Designing a minibinder against a Uma2 family endonuclease

The target is a Uma2 family endonuclease from Micromonosporaceae, or possibly one domain of it, and the binder is an 86-residue minibinder. Every structure and outcome described here is computed, and none has been measured.

Target sequence: MAAPAQEWQWPSSWTEADLRHLPDDGHRYEVFDGSLLVTPPAGETHQDISARLLIALRAAAPDGWRVLQEIGLRCGGRLLIPDLVVLPPHAPRAEADYNDTRKVPPALVVEIESRSTVLMDRGSKPLVYSEAGIPAYWRVERDGTVHIHQQPDDGEPYKLLHTVRKGSTFQVDVPFPMLLDPAAIASR

Starting binder: MKVTIRVDGVIIVIVAPSKNGMSLEDLFEEISEAEEEYGEFLMIILPAPDPSGKAIEFTEESIREVLARLSEEGYEFEILEDENDQ

In silico complex, binder last:
């Protein structure tokens, strides 16, 4: 049975293909274990932090590393869109699909908290990212505070390495050497 | 069917389709209403029932799974709105 193109039908499990029927309207649409997660468009403060952190990460990144905003990651049964993703040079380029973490996981994922996302950023997302083999996870608060998480071993739950707050700096070695300064990334 | 909860100041809107599903227009209406009423929120849209005949309902089990995870994280929540499917 090969049916012609039909009206989209509500899925029995949300998938990557289903997301293509959703508009590019500024909302974030993610898939978590068959359910669709929707959050409203990010506000100015969130986007300012994202932009400042992108600049800082790209300035520190060695040649061949890619630092990207809001790309899709396939993490097993989850299709997530982190605020920032750092890909090592050997990570394949995904053209039409989400980057599959099983091929080459990102070296770092960053989530910048909002009132819509904070429960996931503090709860489910770090567990998923750690399980996907992503060695580092940064959770960034709106005041520029950065909670730096790293896996002790591949696939293990993250441990909190350090929390750097406005007024101090911290030298990270993962994903590459970088001086992390909350005052430089905090929104104005 | 829709259940809205508040957890530590965060609004979570859980939407389950009726037994016949829902349209994309219905989905966008739910998103717009949440924006008007709450501004910032996390909306969780459940899938339709499995074609094999299993129903996915806004059952105590589905809600319990979401609430259990929040409780394991140490959060307490308040149910703001509970709309049964017509």

The site centers on a target strand that includes L36, L37 and V38. Around it are loops bearing W8, W10, H27 and R115, and a helical stretch that includes L119.

At the start, the binder's third strand pairs with the target strand through backbone hydrogen bonds, M43 to target V38 and I45 to target L36. Its first helix lies against target W8, W10, P23 and H27, while its V7, V10, I12 and Y75 gather around target L119. Each variant is compared with the template, the best design so far, which is initially this starting binder.

The first variant pairs S23N with L27V, and predicted binding is unchanged. Binder position 23, in a loop, only grazes the target with either side chain. In the first helix, the smaller V27 still rests on target W10, so that contact appears not to need leucine's full length.

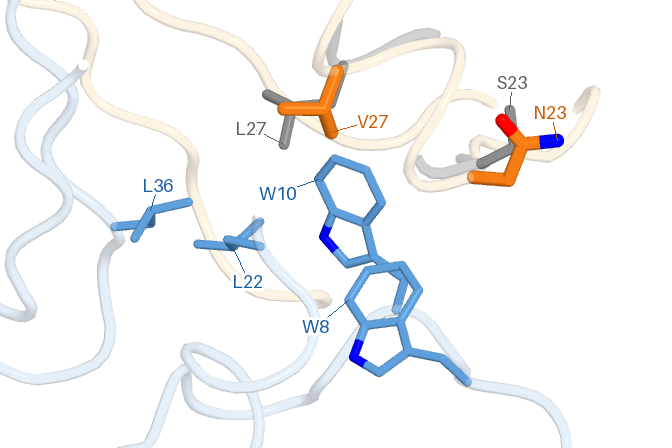
S23N and L27V near target W8, W10, L22 and L36, with old side chains in gray, new ones in orange and target residues in blue. Throughout, dashed lines are the polar contacts of just the one model drawn; the text goes by what most predictions agree on, which may be fewer bonds.

P17N comes out level in the prediction. Asparagine lies against target W10 as proline did, suggesting that this loop contact does not depend on the proline ring.

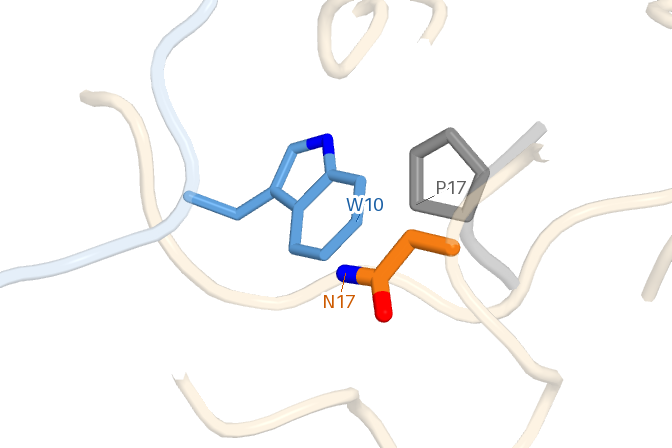
P17N beside target W10.

With S23I, predicted binding again holds steady. Isoleucine only brushes target W10, like the serine before it, and a hydrophobic side chain has little to offer when it is so far from being buried.

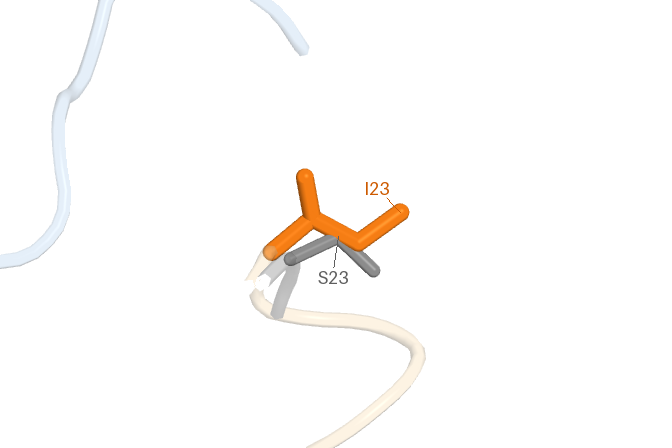
S23I, with no target residue close enough to be drawn.

L46S is expected to bind about as well as the template. The leucine, just past the third strand, skims target W10, W14 and S35. Serine trades these faint contacts for a hydrogen bond to W10 involving the backbone, with no evident net benefit.

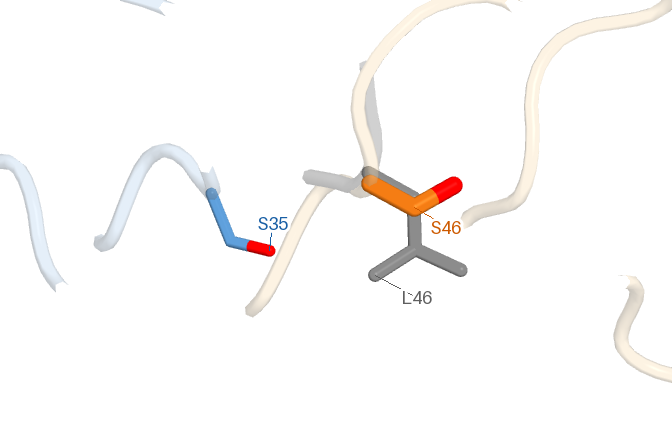
L46S beside target S35.

M22L makes no real difference in the prediction. Both hydrophobic side chains settle against target W10 from a binder loop. None of the edits so far is carried forward.

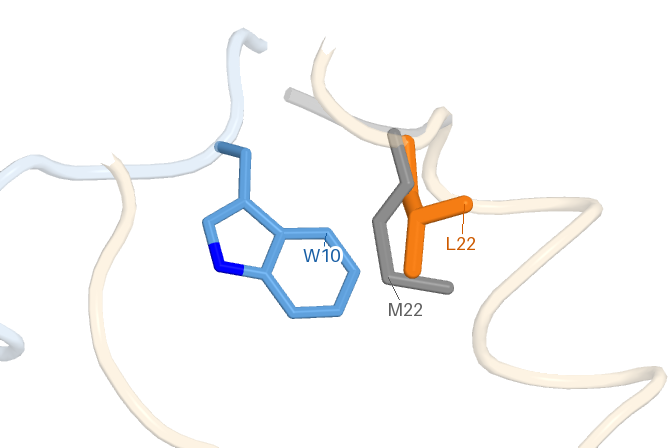
M22L beside target W10.

M43E comes out far behind in the prediction. Methionine's backbone was bonded to target V38, whereas glutamate only skirts L37, V38, T39 and L119. The binder shifts, its residue 44 takes over the pairing with V38, and its V7 and V10 come away from target L119. The likely cause is a charge placed in hydrophobic surroundings, where giving up water is costly.

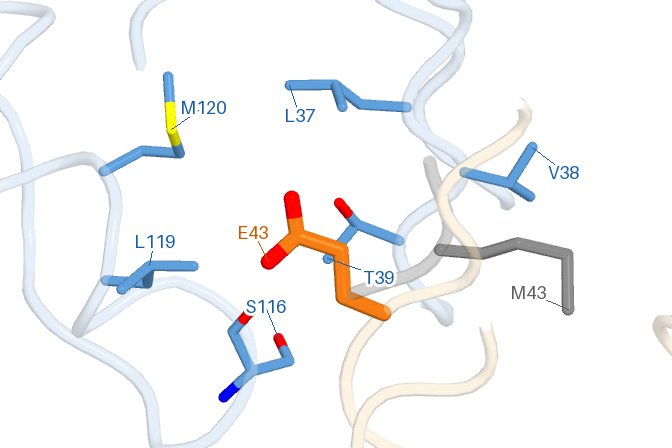
M43E among target L37, V38, T39, S116, L119 and M120.

Together, M22E and P47M reduce predicted binding. E22 keeps the contact with target W10 and adds a backbone hydrogen bond to it, while M47 lies on target S13 and G34 in place of S12 and G34. These contacts do not explain the decline. A charge beside tryptophan or the loss of proline's rigidity could contribute, but neither is tested alone.

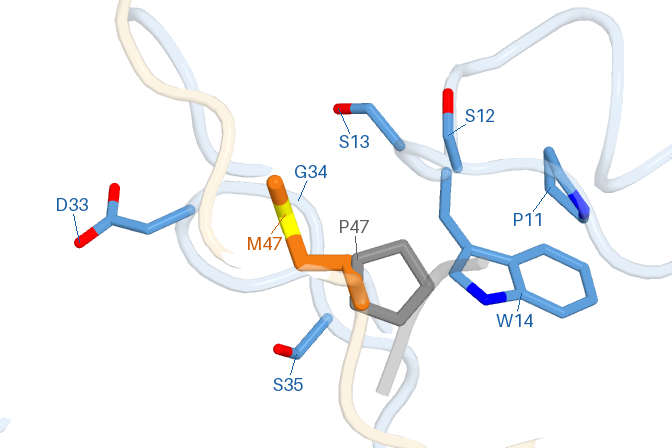
P47M near target P11, S12, S13, W14, D33, G34 and S35.

The variant with I12E and F28L is expected to be a much weaker binder. I12, on the second strand, packed against target L119, but glutamate sits by R115, S116 and V118 instead. The binder repositions, and its V7 and V10 also leave L119. Since L28 still meets target P23 as phenylalanine did, a charge disrupting the hydrophobic cluster is the more plausible cause, though the two edits cannot be separated.

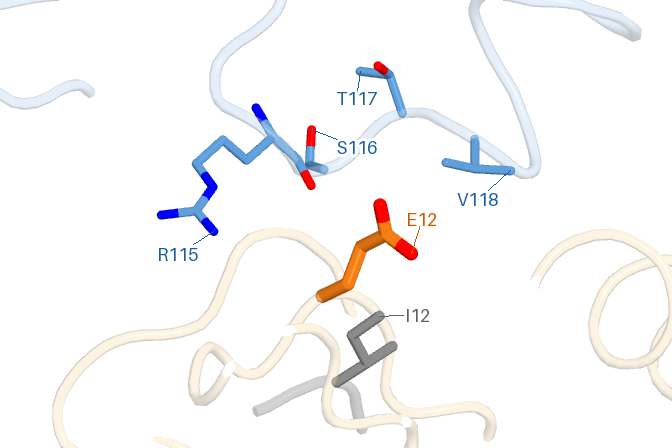
I12E near target R115, S116, T117 and V118, with the old binder laid onto the new pose.

For I31Y with E40R, predicted binding is reduced. Y31 keeps the first helix against target H27 and V38 and hydrogen bonds to H27, while binder E35 loses its own bond to that histidine. In the following loop, R40 gives up the salt bridge with target R115 and turns to target P40 and the backbone of P41. Crowding by tyrosine, repulsion between arginines, or both may be responsible.

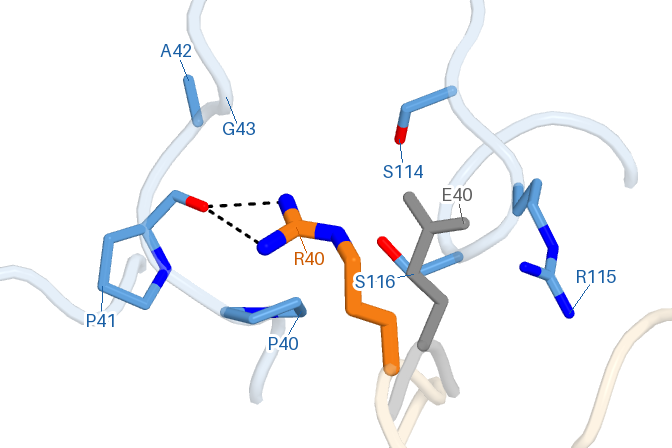
E40R near target P40, P41, R115 and S116.

Combining E35K and A48G leaves the prediction where it was. K35 loses glutamate's hydrogen bond to target H27. G48 no longer packs on target W10, though its backbone still bonds to target P11. Neither lost contact seems essential.

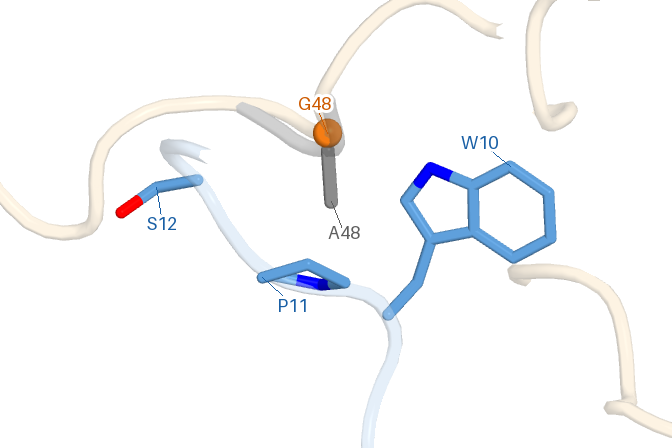
A48G near target W10, P11 and S12.

M43L comes out ahead in the prediction and becomes the template. Leucine keeps the backbone hydrogen bond to target V38 and also packs against that valine, which methionine did not. A branched hydrophobic side chain appears to fit well where glutamate fared badly. The gain comes even though binder P17 leaves target W10, P47 leaves S12 and A48 loses its bond to P11.

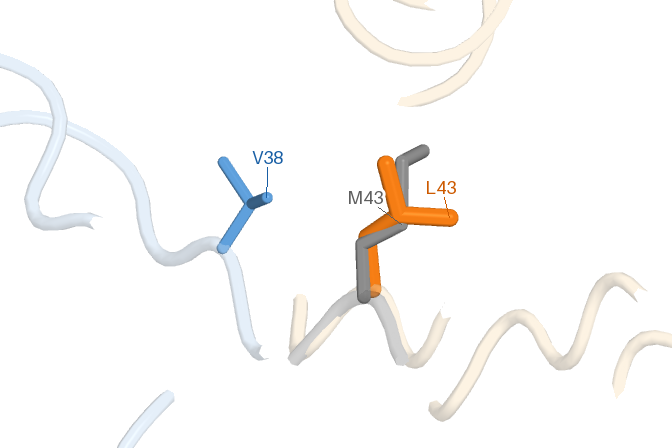
M43L beside target V38.

On this new template, A48S has no appreciable effect on predicted binding. The alanine now has no consistent contact, and serine just reaches target W10, so this loop position seems peripheral.

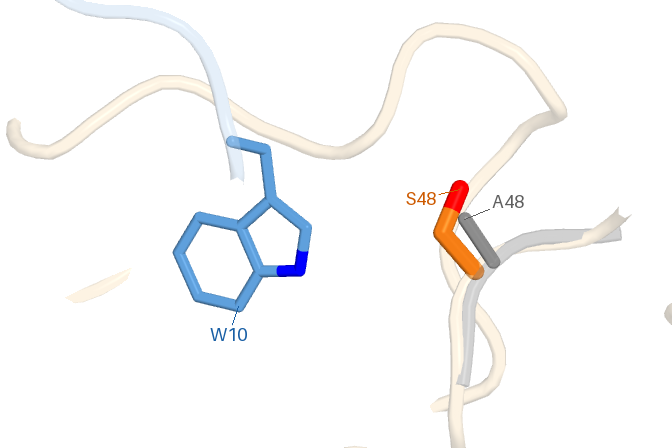
A48S beside target W10.

Predicted binding improves with I44V and G74E, and both edits join M43L in the template. V44 packs on target L37 as isoleucine did, and loop position 74 has no lasting target contact before or after. The new interactions appear elsewhere: L70, in the binder's second helix, packs on target M120 and makes backbone hydrogen bonding contact with S124. A smaller strand residue or an altered loop might let that helix settle closer, but neither edit can be credited alone.

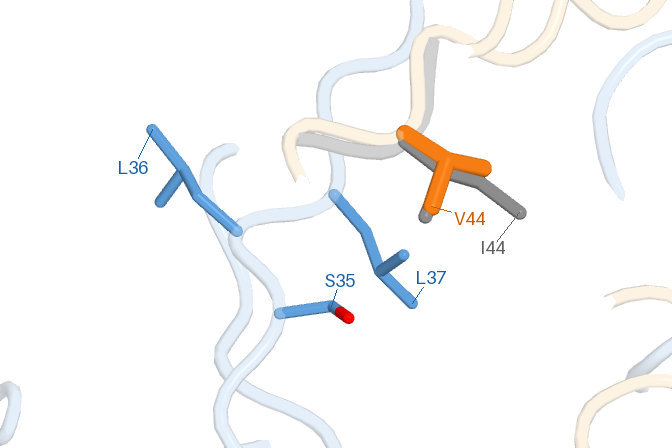
I44V beside target S35, L36 and L37.

S71D ties with the template in the prediction. Serine, in the second helix, grazed target L119, G123 and S124. Aspartate presses on G123, but binder E72 loses its contacts with G123 and S124, so the changes may offset each other.

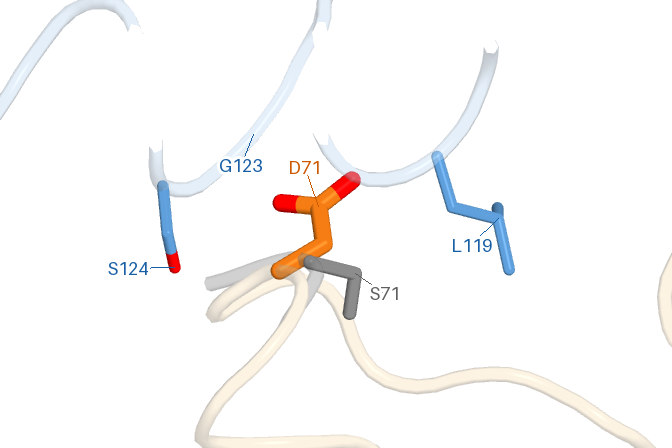
S71D near target L119, G123 and S124.

E40D is expected to be neither a stronger nor a weaker binder. The shorter acid still lies against target R115 but no longer forms the salt bridge. That bridge appears dispensable, so its loss alone is unlikely to explain the decline in the variant containing E40R.

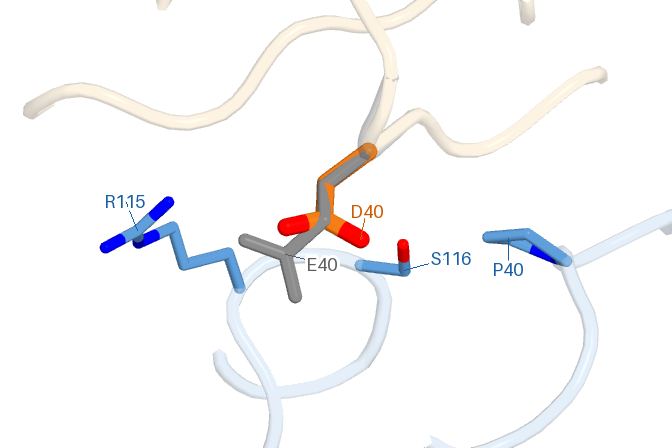
E40D near target P40, R115 and S116.

R69H and E72D together leave predicted binding about the same. Arginine, in the second helix, brushed target F32 and S124, and H69 makes a backbone hydrogen bond to S124. D72 keeps only target L127 from glutamate's contacts with G123, S124 and L127. This edge of the interface seems tolerant.

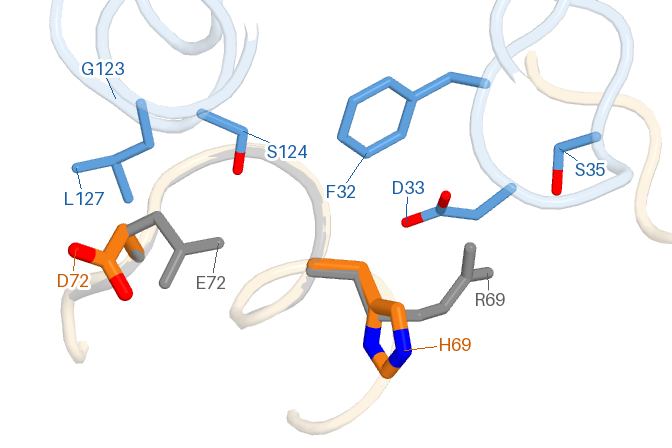
R69H and E72D near target F32, D33, S35, G123, S124 and L127.

E35Q also draws level in the prediction. Glutamine keeps the hydrogen bond to target H27 but loses the packing against it. As with lysine earlier, a negative charge here looks unnecessary.

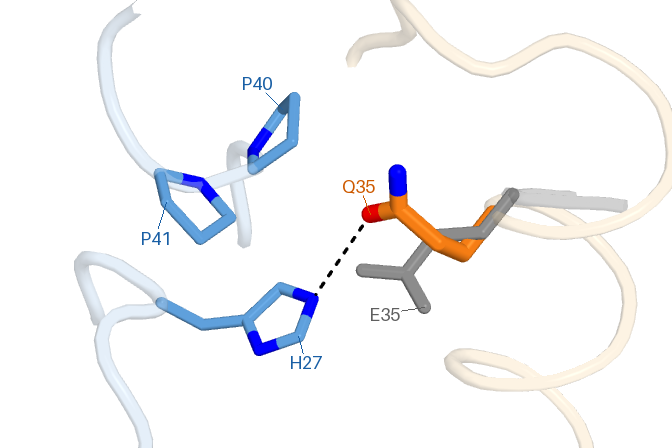
E35Q near target H27, P40 and P41.

The best design overall carries M43L, I44V and G74E. It comes out far ahead of the starting binder in the prediction, and its interface is modelled with confidence.

Final binder: MKVTIRVDGVIIVIVAPSKNGMSLEDLFEEISEAEEEYGEFLLVILPAPDPSGKAIEFTEESIREVLARLSEEEYEFEILEDENDQ

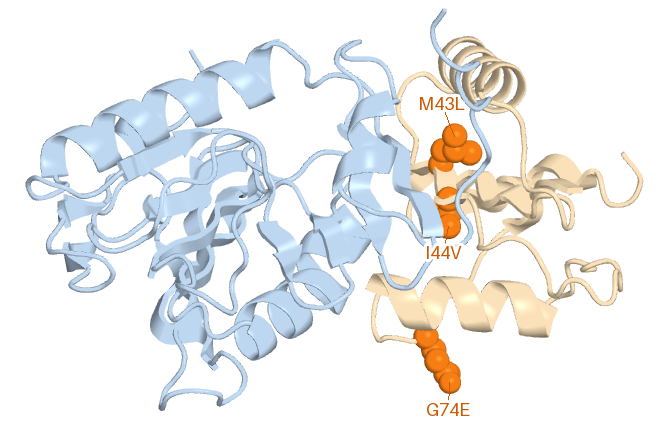
The whole final complex, with the target in pale blue, the binder in pale orange and the side chains that differ from the start as orange spheres.

For this target, the predictions favor a hydrophobic binder strand paired with the target's own: L43 against target V38, V44 against L37, and I45 against L36 and W10. Leucine at 43 is the clearest single preference. Nonpolar and aromatic side chains surround this core, with binder V7, V10 and Y75 on target L119, M22 and L27 on W10, and I31 on H27, Y29 and V38. Binder L70 extends the interface to target M120 and S124.

The predictions are permissive at binder positions 17, 23, 35, 46 and 48 and around 69 to 72, and they accept either acid at 40. They argue most clearly against glutamate at 43. They also disfavor I12E with F28L, M22E with P47M, and I31Y with E40R, although those warnings apply to the pairs. Overall, they favor keeping charge out of the hydrophobic contacts and leaving polar side chains to the rim.